Fitting a nanobody to a helix of MJ1413

An aspartate sits midway along a highly charged helix of UPF0145 protein MJ1413, from Methanocaldococcus jannaschii, with a glutamate one turn before it and a leucine and an isoleucine one turn after. This surface is the target for a series of nanobody variants. Every structure and binding verdict here comes from computation, with no experiment behind it.

Target sequence: MGGMITTTTPYIEGKKIIKYLGFVHGVASVYVTVKYYEDVKDAYERALRESEDTALIRMVDNAKKLGANAIIGINSNYAMVGEKGDMIMVGIYGTAVVVEEDG

Starting nanobody: QVQLVESGGGMVQPGGSLRLSCAASGFTFEDYSMSWVRRAPGKGPEWVSRISNSGHSTIYADSVKGRFTISRDNAKNTLYLQMNSLKPEDTALYYCARYYNWSWEYDHWGQGTQVTVSS

This is the structural model for those sequences.
Amino acid sequence: MGGMITTTTPYIEGKKIIKYLGFVHGVASVYVTVKYYEDVKDAYERALRESEDTALIRMVDNAKKLGANAIIGINSNYAMVGEKGDMIMVGIYGTAVVVEEDG
Amino acid sequence: QVQLVESGGGMVQPGGSLRLSCAASGFTFEDYSMSWVRRAPGKGPEWVSRISNSGHSTIYADSVKGRFTISRDNAKNTLYLQMNSLKPEDTALYYCARYYNWSWEYDHWGQGTQVTVSS
């Protein structure tokens, strides 16, 4: 339970939006690095997790800078990029808001 | 069996420093994003900091930014929190927490290590 609510939905049940702070995003790309004796599938999944986590951290950090306590309408996009198609890129975005109890 | 064991807590005077450690076992540590979370007496949990699975990306609560540094050593399966310029309001039970998948939700945490900042 951090201080930031994150959701793909446009609302948070039981809370009301009192301020819209604007669009926020996070982008990350990570090279796929296969370790010695490692299954290639595991290397791709590890790079994907790091790219996803880094993008999420960057988006949340940007929302915190705007004074948000929640991000709504979150969506993400994935791409294989780089000269050899050996990088996994994740972009994640949403709307930074301030919410309070609806009540 | 997932285990997270915190250590390094203690009593310090205001302005002092402590380094917390969290020993992880029972899972592939380097695959998981991790956090420190603290619980002050009579209060709910307060998120302190998060670090990505590789250690390259970090984020801090405003109340600790500039004073605390999260880090990890994936070769030793250990998460760290360097706490400098400690204040009485940092007094809390500090937990190491593992995130559930790609989220801001925890699925495991340890028993905690007590940090007490007082004269």

Numbering runs sequentially along each chain, without an antibody scheme. That aspartate is the target's Asp53, initially met by the binder's Ser33 and Arg50. Each step changes the best design so far and is compared with it.

Problem: What do R50Y and N53S do together in the binder's CDR2?

Solution: They are predicted to improve binding, and both are kept. Binder Arg50 forms a salt bridge with target Asp53 and rests against Ile57. Tyr50 gives up the charge but packs on both, and also lies against target Thr54, hydrogen bonding to its side chain and backbone. Binder Ser53 hydrogen bonds to target Glu50 through its side chain, where Asn53 uses its backbone. A ring tipped with a hydroxyl plausibly suits this partly polar patch, but the pose shifts too, and neither change can take sole credit.

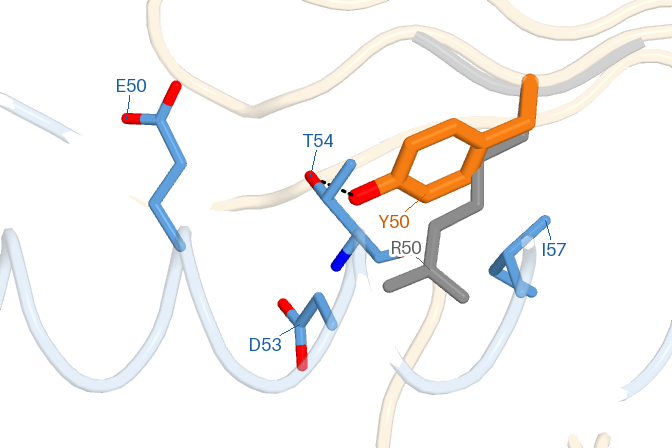
R50Y near target Glu50, Asp53, Thr54 and Ile57, with the old binder laid onto the new pose, the old side chain gray, the new one orange and target residues blue. Throughout, dashed lines are the polar contacts of just the one model drawn; the description keeps to bonds found in a majority of the models.

Problem: How does I59F, an aromatic substitution in CDR2, fare?

Solution: Predicted binding weakens sharply. Binder Ile59 nestles against target Ile57 and Arg58, whereas the Phe59 variant cannot be placed reliably. The ring may be too bulky for this spot.

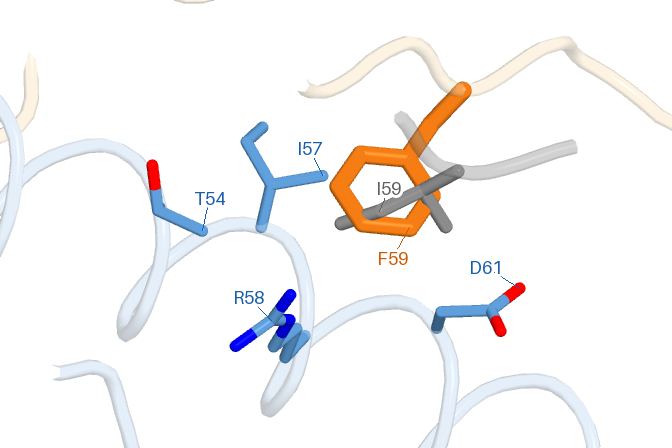
I59F beside target Thr54, Ile57, Arg58 and Asp61.

Problem: What happens when S57N puts an amide in CDR2?

Solution: The variant is slightly inferior by the score. Binder Asn57 keeps serine's contact with target Thr54 and adds hydrogen bonds to Glu50 and Arg58. However, binder Ser53 loses its own bond to Glu50, and binder Tyr99 leaves target Asp53. These losses may offset the gains.

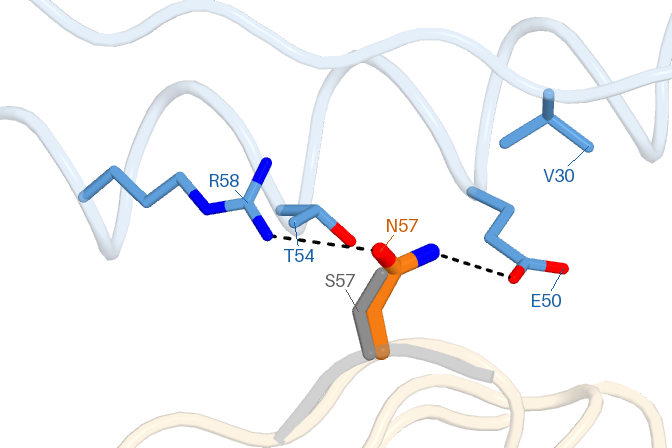
S57N with target Val30, Glu50, Thr54 and Arg58.

Problem: What is the effect of N101V in CDR3?

Solution: It probably impairs predicted binding, so it is set aside. Binder Asn101 only grazes target Leu56, while valine packs against Glu52, Asp53 and Leu56. A nonpolar group may be a poor neighbor for those acids. Farther away, binder Asp62 loses its salt bridge with target Lys65.

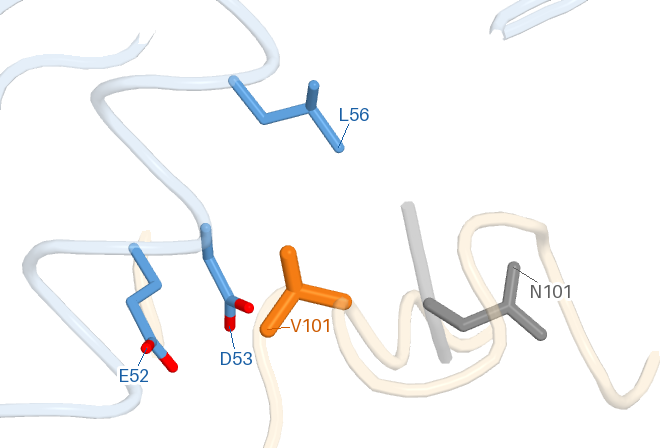
N101V with target Glu52, Asp53 and Leu56.

Problem: And N101M, a longer, flexible side chain at the same position?

Solution: Predicted binding is essentially unchanged, and asparagine stays. Binder Met101 reaches target Glu52 but makes no hydrogen bond. Elsewhere, binder Tyr99 gains packing while binder Ser53 loses its bond to target Glu50, in what looks like an even trade.

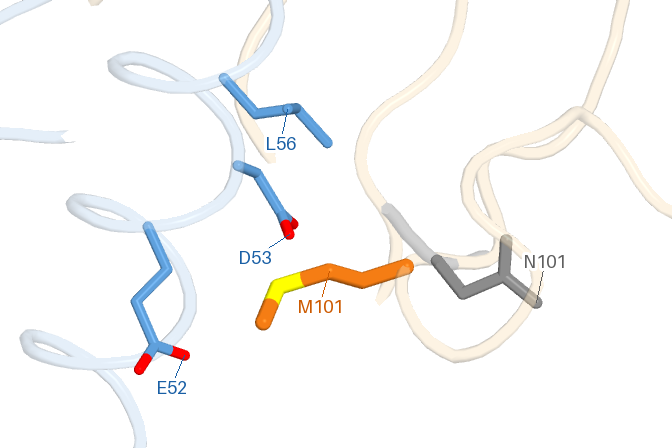
N101M with target Glu52, Asp53 and Leu56.

Problem: What does S33N do in CDR1?

Solution: It is far inferior by the score. Binder Ser33 hydrogen bonds to target Asp53, and with asparagine no dependable arrangement of the complex emerges. An amide can also donate hydrogen bonds, so size or geometry is the likelier difficulty.

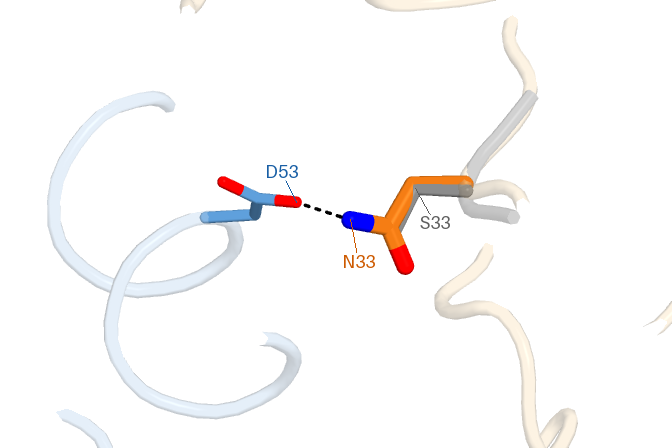
S33N beside target Asp53.

Problem: How does the design respond to N101T in CDR3?

Solution: This change is predicted to strengthen binding and is carried forward. In place of asparagine's glancing contact with target Leu56, binder Thr101 packs against target Arg49 and Asp53 and hydrogen bonds to Asp53. Threonine is shaped much like valine, with a hydroxyl replacing a methyl. Set beside the valine and methionine results, this suggests that a well-placed hydrogen bond matters more here than added packing.

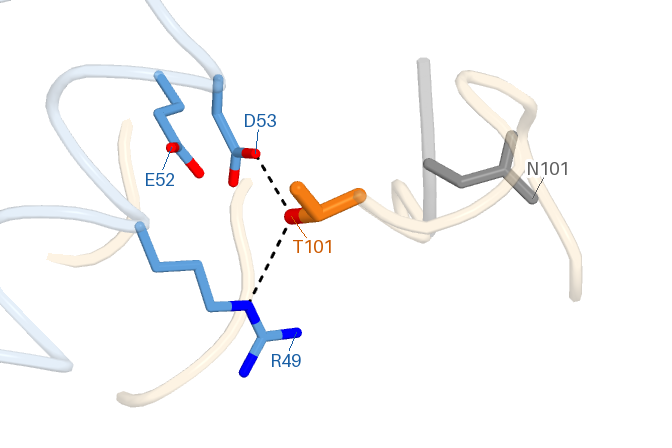
N101T with target Arg49, Glu52 and Asp53.

Problem: What comes of pairing S57E in CDR2 with Y106V in CDR3?

Solution: The pair is predicted to impair binding. Binder Ser57 now only brushes target Thr54 and Arg58, while Glu57 packs on the first and forms a salt bridge with the second. Binder Val106 settles against target Met1, where tyrosine skims Met1 and Ile57. But binder Thr101 loses both its packing and its hydrogen bond with target Asp53, which may outweigh those gains. This step alone cannot separate the two changes.

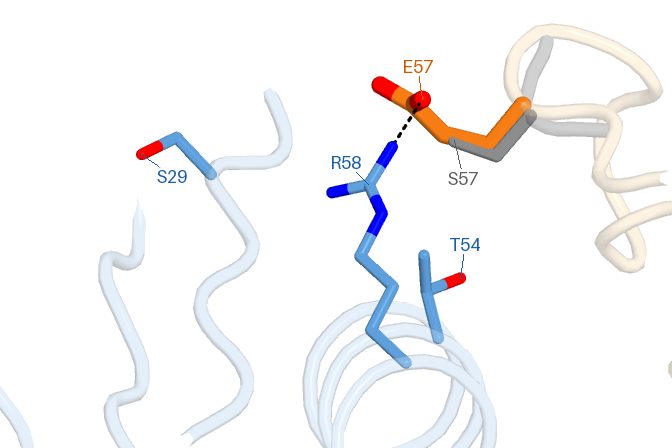
S57E with target Ser29, Thr54 and Arg58.

Problem: What does I59F do now that the binder carries Thr101?

Solution: Again, predicted binding is greatly impaired. Replacing the isoleucine that lies against target Ile57 and Arg58 leaves no trustworthy pose. The same result in two backgrounds supports a poor fit for the ring.

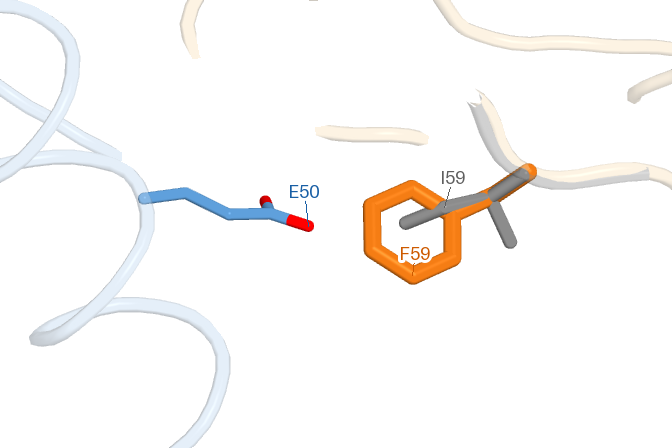
I59F with target Glu50, the old binder laid onto the new pose.

Problem: What follows when S54A removes a hydroxyl from CDR2?

Solution: The change is predicted to weaken binding severely. Binder Ser54 hydrogen bonds to target Glu50 through both backbone and side chain, while alanine scarcely reaches it. Binder Trp104 also loses contact with target Leu56. New CDR1 contacts with target Lys35 and Arg46 do not compensate, suggesting that the hydroxyl helps anchor the loop.

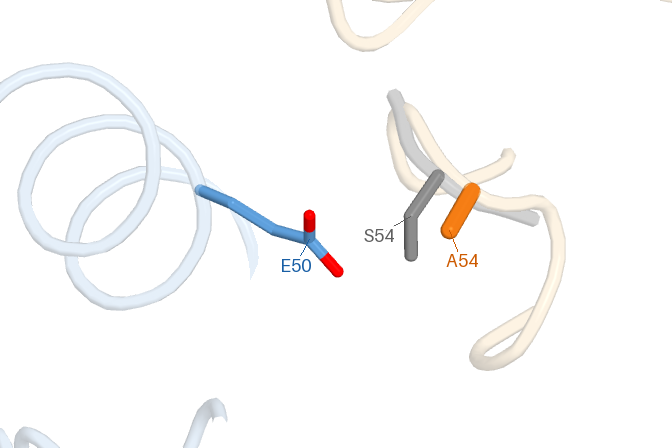
S54A beside target Glu50.

Problem: How about S52N, in the same loop?

Solution: By the score, this variant is far inferior. Binder Ser52 both touches and hydrogen bonds to target Glu50. The asparagine variant has no reliable pose to inspect, so crowding by the larger side chain is only an inference.

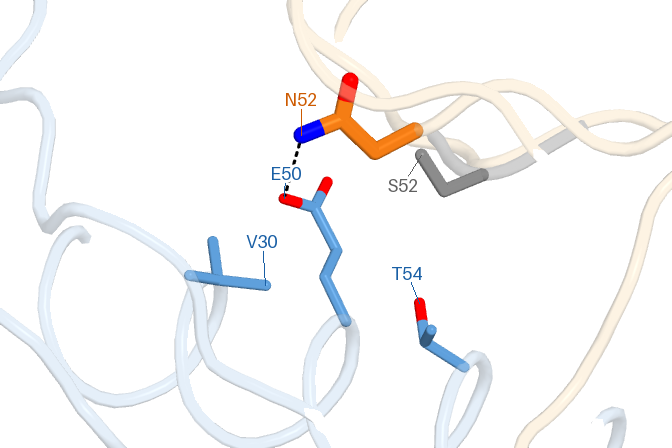
S52N with target Val30, Glu50 and Thr54.

Problem: What does S57E do by itself?

Solution: The score is about level, and serine stays. Binder Glu57 again turns faint contacts into packing on target Thr54 and a salt bridge with Arg58, for no net predicted benefit. This time binder Thr101 keeps its hold on target Asp53. The earlier pair's decline therefore points to Y106V, at least alongside Glu57.

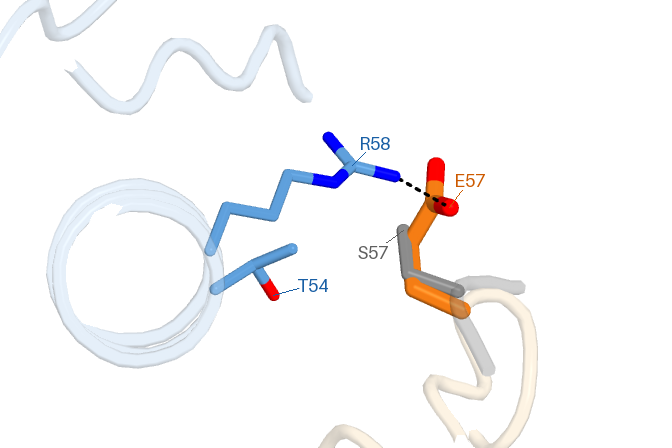
S57E with target Thr54 and Arg58.

Problem: What happens with S57D in CDR2 plus Y99F in CDR3?

Solution: The combination is superior by the score and becomes the best design so far. Binder Asp57 replaces serine's light touch with packing on target Thr54 and a salt bridge to Arg58, although it sits near the like charge of Glu50. Binder Phe99, lacking tyrosine's hydroxyl, stays against target Asp53 and exchanges Ile57 for Leu56. The binder's framework Trp47 also gains contact with target Asp61. The shorter acid, the more hydrophobic ring or both could be responsible.

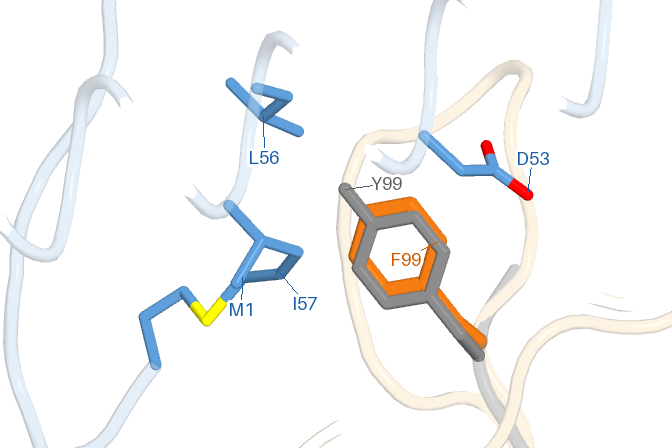
Y99F with target Met1, Asp53, Leu56 and Ile57.

Problem: What results from the CDR2 charge reversal D57K together with W104M in CDR3?

Solution: They are predicted to weaken binding, and neither is kept. Binder Lys57 still touches target Thr54 and hydrogen bonds to the backbone of Ser29, but forfeits the salt bridge with Arg58. Binder Met104 retains tryptophan's contacts with target Thr6, Leu56 and Ile74 but misses Ile92. Binder Ser54 also loses its backbone bond to target Glu50. Either change could account for the decline.

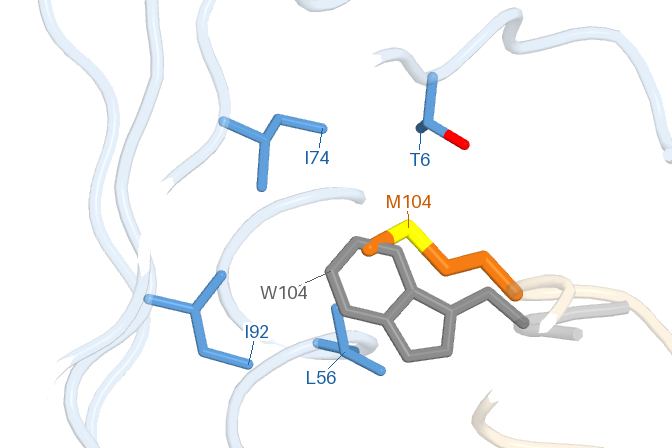
W104M with target Thr6, Leu56, Ile74 and Ile92.

The best design overall carries R50Y, N53S, S57D, Y99F and N101T. It is far superior to the start by the score, and its interface is predicted with confidence.

Final nanobody: QVQLVESGGGMVQPGGSLRLSCAASGFTFEDYSMSWVRRAPGKGPEWVSYISSSGHDTIYADSVKGRFTISRDNAKNTLYLQMNSLKPEDTALYYCARFYTWSWEYDHWGQGTQVTVSS

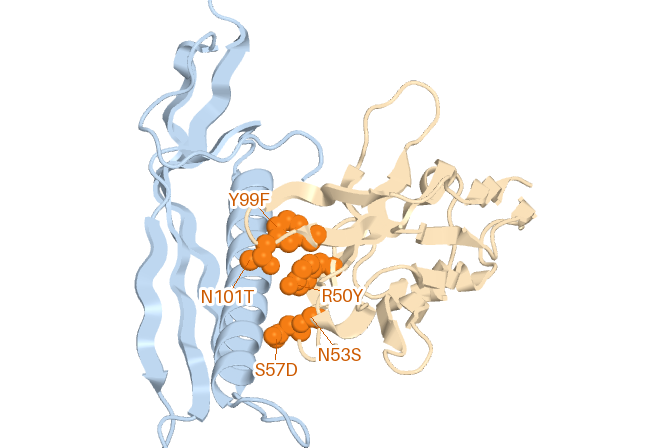
The final complex, with the target pale blue, the binder pale orange and side chains that differ from the start as orange spheres.

For this target, the predictions favor small hydroxyl side chains facing the helix's acids: binder Ser33 and Thr101 at target Asp53, and binder Ser52, Ser53 and Ser54 at target Glu50. Larger side chains cover the surrounding surface in the favored design. Binder Tyr50 lies on target Thr54 and Ile57, binder Ile59 on target Ile57 and Arg58, and binder Phe99 and Trp104 on target Leu56. Aspartate at binder position 57 is favored in company with Phe99, though a salt bridge to target Arg58 does not guarantee a gain.

The predictions argue most strongly against enlarging binder Ser33 or Ser52 to asparagine, removing the hydroxyl of Ser54, or putting phenylalanine at position 59. They also caution against adding contacts at the expense of existing hydrogen bonds to the target's Glu50 and Asp53.